Engineer: This site on a bacterial peptide-methionine (S)-S-oxide reductase is largely helical, mixing greasy side chains with charged ones and exposed backbone. How does a 63-residue minibinder cover the greasy parts while satisfying the polar ones?

The target is: MTDNVSKFISILLLFQSTPLWADSAVMAAGDMWRAEIIYEAVPGVTRVEPGYVTPELKGNPDAEKRALRRQAVRIEYDPALVGYGDLLNIFWQLVDGNDGGGQYCNRGQAFAPALLPRDDFQWHLADISLTRWQALHGRASRVSLWPDSKFTPAPEMDNWAQRHPWRFGFYARRCGGWPLVLSPEL

The starting binder is: MEELLKRLPDADRKEFFDLYYKIKKKFIKEFDEADSEEGREEAASEYLKAAAILFDQLEERFR

Predicted complex (target, then binder):
Amino acid sequence: MTDNVSKFISILLLFQSTPLWADSAVMAAGDMWRAEIIYEAVPGVTRVEPGYVTPELKGNPDAEKRALRRQAVRIEYDPALVGYGDLLNIFWQLVDGNDGGGQYCNRGQAFAPALLPRDDFQWHLADISLTRWQALHGRASRVSLWPDSKFTPAPEMDNWAQRHPWRFGFYARRCGGWPLVLSPEL
Amino acid sequence: MEELLKRLPDADRKEFFDLYYKIKKKFIKEFDEADSEEGREEAASEYLKAAAILFDQLEERFR
């Protein structure tokens, strides 16, 4: 009796309009490990995967594409609990939108921020968020918007901060760039 | 807003984005043409106001 009720409750949770496939987003927010920690803490985010993005440059050599690559995370989320727009709001809290040469202590192209929509709907929301940032700050953002990009997982970087707690703690205190999501008020 | 946009019929979603991009185009033009910080602030203020009105209309449409 109780075993059948438990199985029934599990089936009902699956019917709450949660898709069989989680929605997916990709964010180049300066580095993999800050972004991994912060997005993993968001209710409705089910997985965060560190990796790299390269732009789709038709006709260009793979070596040139790799030279333009940036650190990123792929975020799997339940669209019933959190929206892409919410993930963009977090992106703009992580990112210094005036800084295209890196982010905080992480300098260079590999750490440059970018909006990386995966489809046309995400592209519209990313574009709205970028335009809003520019209106609020009175200047062009240094964040790129790439309509086409390839994400390549880097599983060797998974849980980097958890595997390096002293270096993570030291870096976090020295470099800034930690959004309100990690504040005591979470 | 995002959830409402996803549920719109395709024609209505197209109309929403057509209106939004008219607002954005006006902002970019006025911002780029401004000769002063005050002019750029006015262009930005008009964009934020117009975009907010458009998004509020989306919410009202589904009442």

Analyst: We can compare swaps in the binder, each made on the running best. Every structure and outcome here is a model's plausible estimate, and none is a measurement.

Engineer: The first trial is Glu2→His. In the binder's first helix, Glu2 touches target Gly83, Tyr84, Phe121 and Leu125 and hydrogen-bonds to the backbone of Tyr84 and Gly85.

Analyst: It is predicted to be strongly deleterious, leaving no reliable binding pose. Those target residues begin a helix, where free backbone NH groups probably favor a carboxylate.

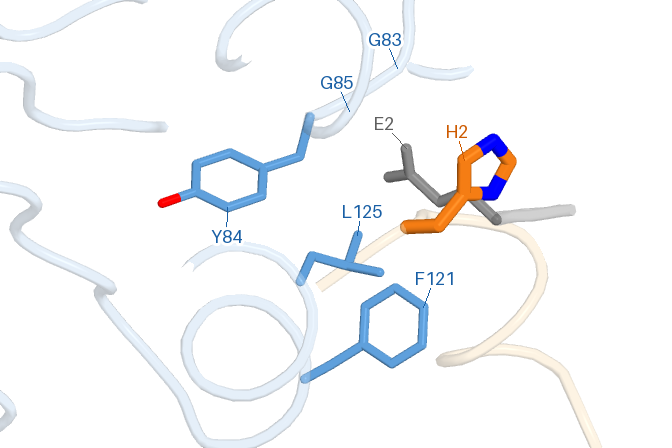
Glu2→His near target Tyr84 and Gly85, with the old side chain gray, the new orange and target residues blue. Throughout, dashed lines are the polar contacts of just the one model drawn; the text follows the consensus of the predictions, so the two can differ.

Engineer: What about Glu2→Asp, at those same contacts?

Analyst: That is predicted to be neutral, so Glu2 stays. Asp loses Leu125 but keeps both backbone partners, suggesting that the acid matters more than its reach.

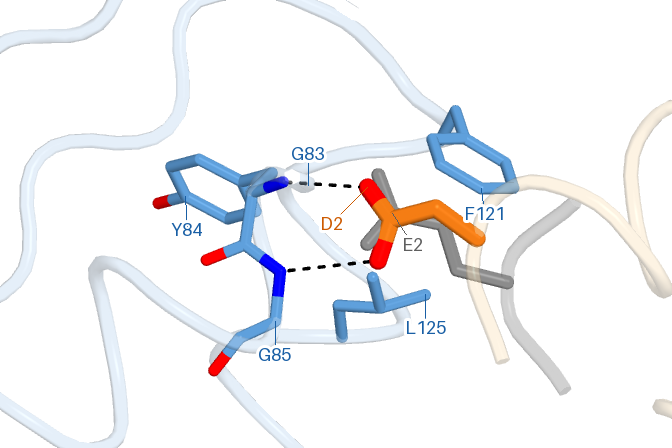
Glu2→Asp near target Tyr84, Gly85 and Leu125.

Engineer: And Phe17→Tyr, in the second helix, where Phe lies against target His124?

Analyst: This is expected to hurt. Tyr still touches His124, so the contacts don't explain the loss.

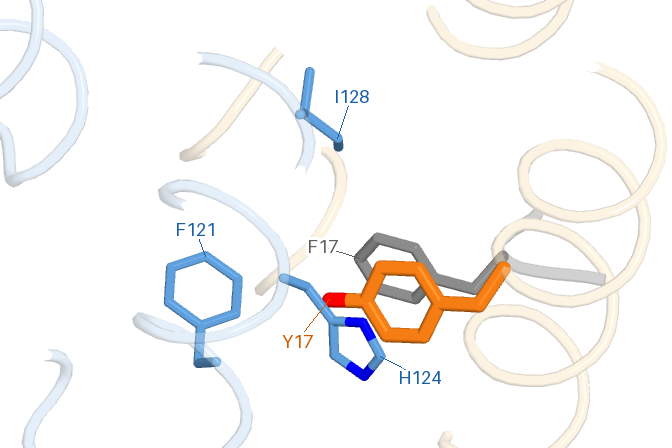
Phe17→Tyr beside target His124.

Engineer: Next come Lys24→Arg, Leu48→Gly and Phe55→Tyr. Lys24 forms a salt bridge with target Asp127 and touches Thr131. From the third helix, Leu48 meets target Ala135 and Leu136, and Phe55 meets Ile128.

Analyst: Together they are expected to hurt badly, and the model cannot place the binder with confidence. Gly removes a hydrophobic side chain and may weaken the helix, but no swap is isolated.

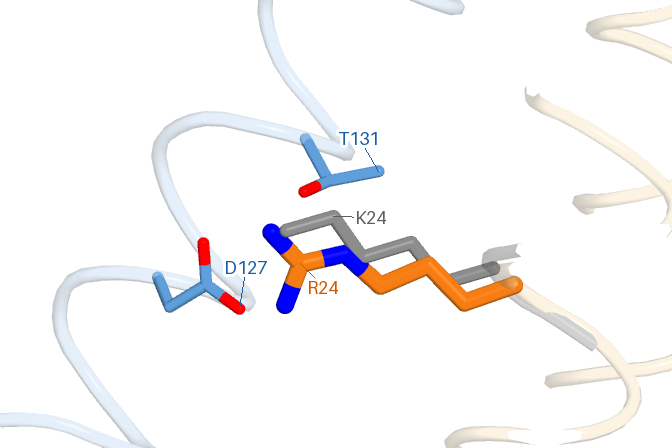
Lys24→Arg near target Asp127 and Thr131.

Engineer: How about Tyr20→Leu, Phe31→Tyr and Ala44→Ser? The originals touch target Ile128, Gly138 and Ala135, respectively.

Analyst: The set is predicted to be highly deleterious, with no dependable pose. Losing a ring or adding hydroxyls at close contacts could each be responsible.

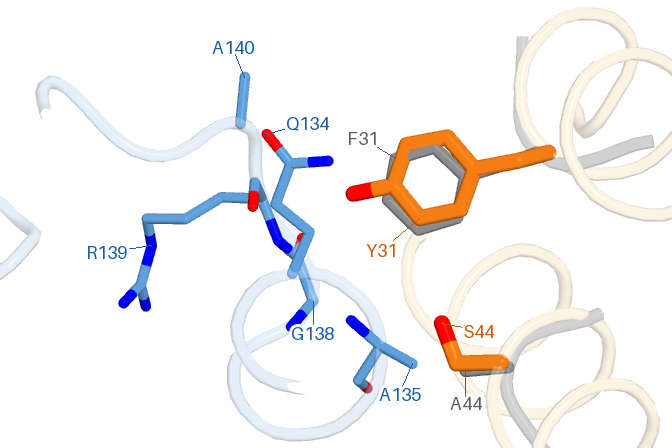
Phe31→Tyr and Ala44→Ser near target Ala135 and Gly138.

Engineer: Take Phe17→Leu, Leu48→Gly and Gln57→Glu. Phe17 rests on target His124 and Leu48 on Ala135 and Leu136, while Gln57 has no steady partner.

Analyst: They are expected to hurt severely, and the docking becomes uncertain. Gly48 is again a suspect, though the other swaps may contribute.

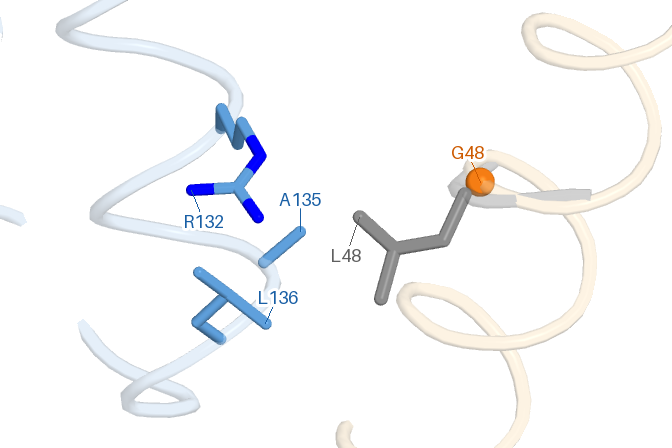
Leu48→Gly near target Ala135 and Leu136.

Engineer: What does Leu48→Gln do alone, at that contact with target Ala135 and Leu136?

Analyst: It is predicted to be very deleterious by itself. No trustworthy pose emerges, probably because this nonpolar patch offers an amide little in return for shedding water.

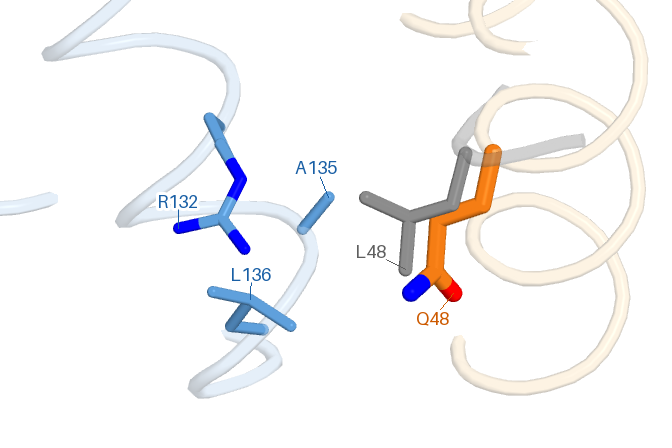
Leu48→Gln beside target Ala135 and Leu136.

Engineer: Consider Leu5→Phe, Tyr21→Phe and Phe31→Met. Leu5 touches target Phe121, and Phe31 touches Gly138. Tyr21 lies against target Trp123 and His124, hydrogen-bonding to His124 and Asp127.

Analyst: The combination is expected to hurt. Phe5 and Met31 keep their partners, but Phe21 has no steady contact, and binder Lys24 leaves target Thr131. The missing hydroxyl is a plausible cause, though it isn't tested alone.

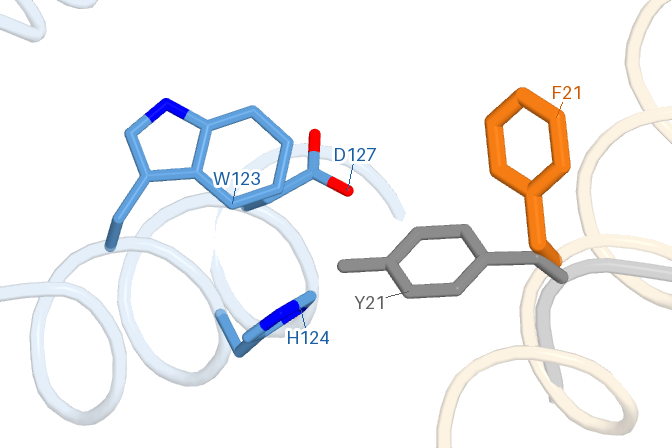
Tyr21→Phe near target Trp123, His124 and Asp127.

Engineer: And Leu48→Tyr, replacing the leucine against target Ala135 and Leu136?

Analyst: The prediction is strongly deleterious, without a settled pose. Taken with Gln, this suggests that the spot needs both leucine's nonpolar character and its modest size.

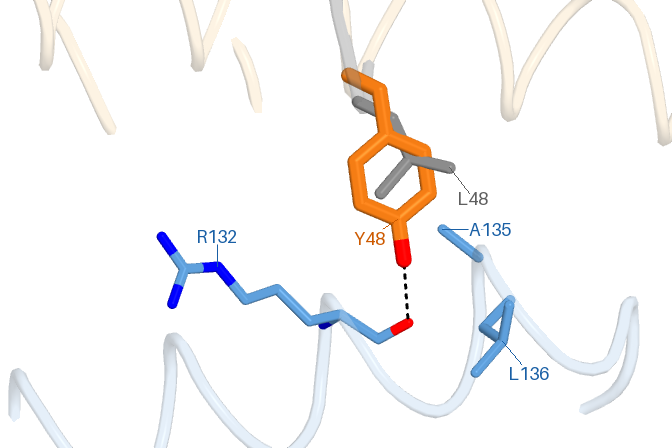
Leu48→Tyr beside target Ala135 and Leu136.

Engineer: Now Glu2→Arg, Leu5→Ile and Phe27→Glu. Glu2 binds the target backbone at Tyr84 and Gly85, Leu5 touches Phe121, and Phe27 covers Thr131 and Ala135.

Analyst: These are expected to hurt greatly, and no convincing complex forms. Arg removes the acid, as His did, and Glu puts charge where a ring packed. Either might suffice.

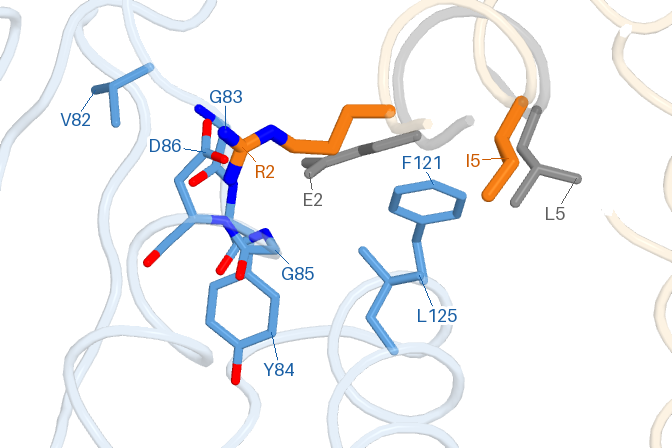
Glu2→Arg and Leu5→Ile near target Tyr84, Gly85 and Phe121.

Engineer: What of Phe31→Leu, Ser36→Gly and Ala44→Gly? Phe31 touches target Gly138, Ala44 touches Ala135, and Ser36 sits in a binder loop without steady target contact.

Analyst: They are predicted to be highly beneficial, and all three enter the running best. Leu31 reaches target Gly138 and Arg139, Gly44 only grazes Ala135, and Gly36 still has no partner. Binder Phe27 gains target Gln134, while binder Arg40 now rests on Gly138 and hydrogen-bonds to its backbone. Smaller side chains may let this end settle closer, but the credit belongs to the set.

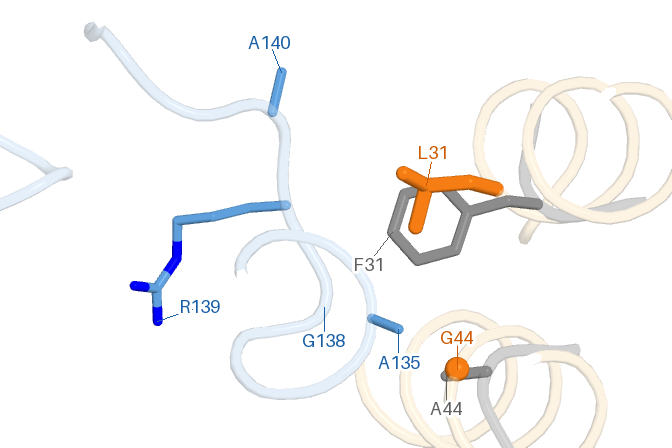
Phe31→Leu and Ala44→Gly near target Ala135, Gly138 and Arg139.

Engineer: Then Glu41→Met, in the third helix, where Glu makes no steady target contact?

Analyst: It is expected to help, and Met41 joins the running best. It brushes target Leu136, His137 and Gly138, while binder Lys24 loses Thr131. An uncharged side chain may suit this rim better, though such light contacts explain little.

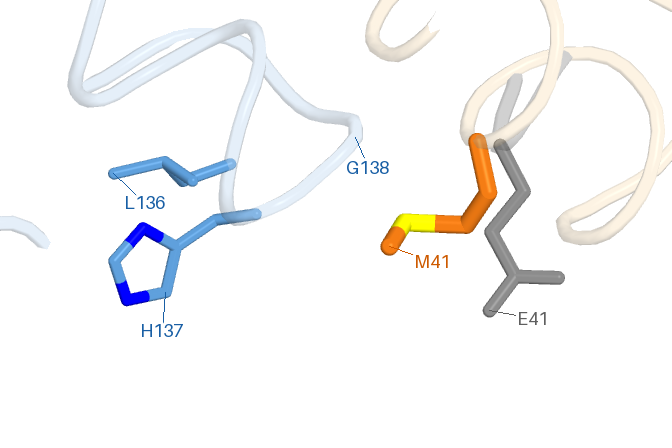
Glu41→Met near target Leu136, His137 and Gly138.

Engineer: How do Phe27→Gly, Leu48→Lys and Phe55→Leu fare? Phe27 covers target Thr131, Gln134 and Ala135, Leu48 meets Ala135 and Leu136, and Phe55 now just skims Ile128.

Analyst: A strongly deleterious effect is predicted, with the pose left uncertain. Stripping a ring and adding charge probably spoil the packing around target Ala135, although their shares can't be separated.

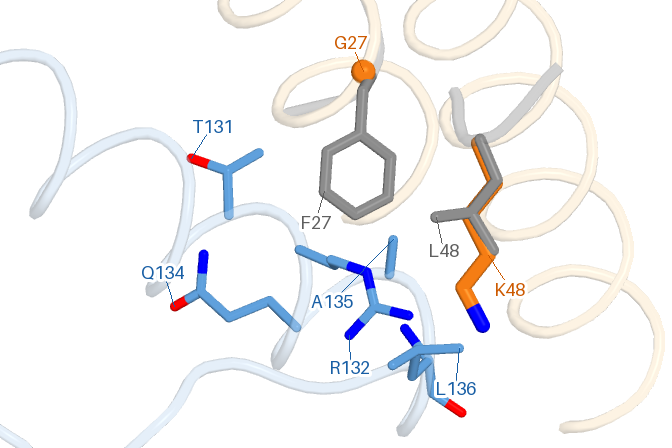
Phe27→Gly and Leu48→Lys near target Thr131, Ala135 and Leu136.

Engineer: And Leu31→Ile, where Leu touches target Gly138 and Arg139?

Analyst: It is predicted to be neutral, and Leu31 remains. Ile keeps Gly138 but loses Arg139, while binder Lys24 regains target Thr131. Either aliphatic shape seems acceptable.

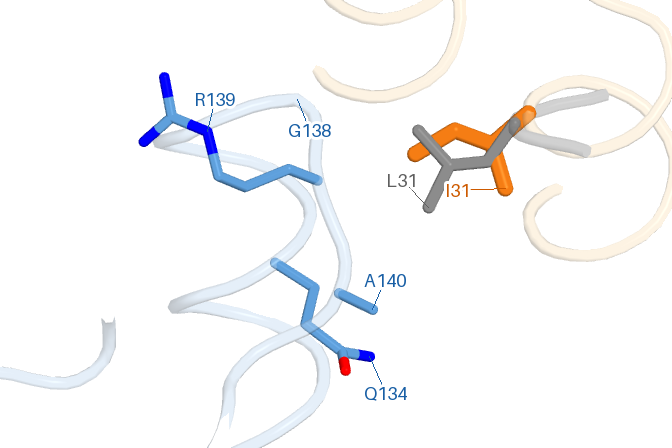
Leu31→Ile near target Gly138 and Arg139.

Engineer: What about Arg40→Gly? Arg40 rests on target Gly138 and hydrogen-bonds to its backbone.

Analyst: Expect it to hurt sharply, as the model finds no reliable pose. Gly presumably gives up both the packing and the hydrogen bond.

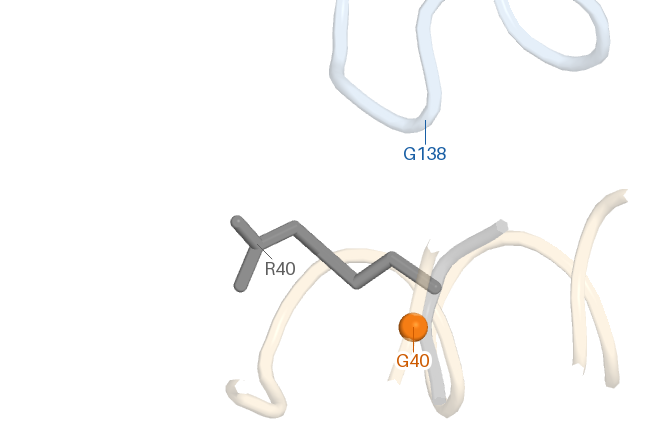
Arg40→Gly near target Gly138.

Engineer: And Arg40→Asp, at that same contact with target Gly138?

Analyst: This too is predicted to be very deleterious, with no secure placement. Arg likely donates to a backbone carbonyl, which neither a short carboxylate nor a missing side chain can do.

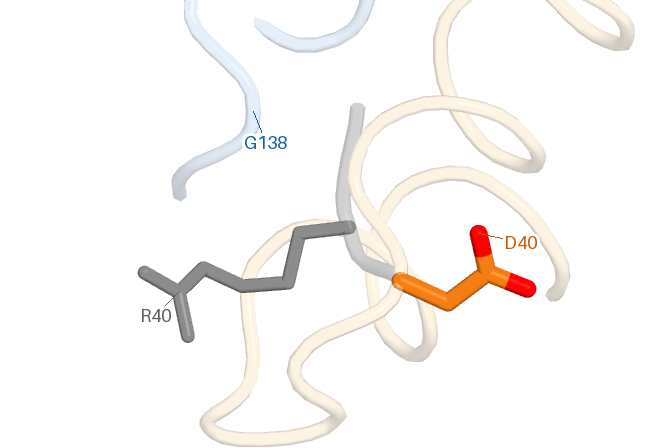
Arg40→Asp near target Gly138.

Engineer: Consider Leu5→Val, Phe17→Asn and Lys24→Arg. Leu5 touches target Phe121, Phe17 touches His124, and Lys24 pairs with Asp127.

Analyst: The trio is expected to hurt badly and yields no credible pose. Two hydrophobic contacts probably shrink at once, and Arg24 can't be judged separately.

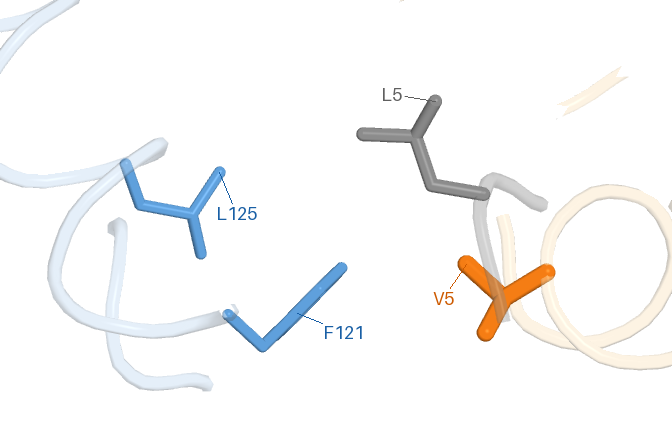
Leu5→Val near target Phe121 and Leu125.

Engineer: Which design comes out best overall?

Analyst: The one carrying Phe31→Leu, Ser36→Gly, Ala44→Gly and Glu41→Met. It is predicted to be far better than the start, with a confidently modelled interface.

Its sequence is: MEELLKRLPDADRKEFFDLYYKIKKKFIKELDEADGEEGRMEAGSEYLKAAAILFDQLEERFR

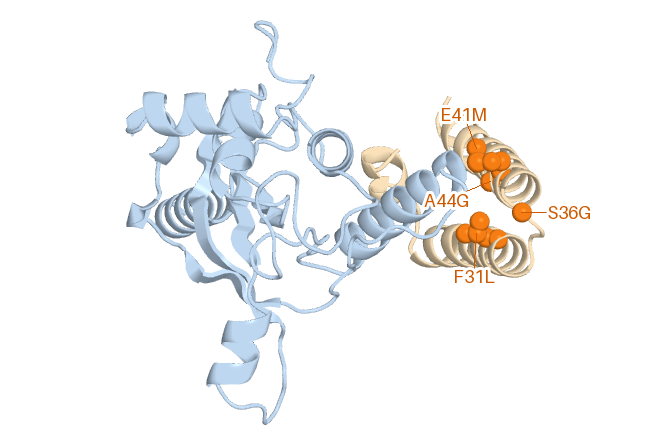
The final complex, with the target pale blue, the binder pale orange and changed side chains as orange spheres.

Engineer: So what does this target want from a binder?

Analyst: The predictions favor anchors at both ends: Glu or Asp at binder position 2 for the target backbone at Tyr84 and Gly85, and Arg40 for the backbone of Gly138. Between them, they favor binder Phe17 against target His124, and Leu48 against Ala135 and Leu136.

The best model also keeps binder Tyr21 and Lys24 as polar partners for target Asp127, with Leu5 on Phe121, Tyr20 on Ile128, and Phe27 and Tyr47 on Thr131 and Ala135, though none is tested alone. Near target Gly138, it favors binder Leu or Ile at 31 and Met41, with Gly36 and Gly44 supported only as part of a set.

The predictions argue against removing the acid at binder position 2, adding a hydroxyl at 17, putting Gly or Asp at 40, or placing a polar or bulky side chain at 48.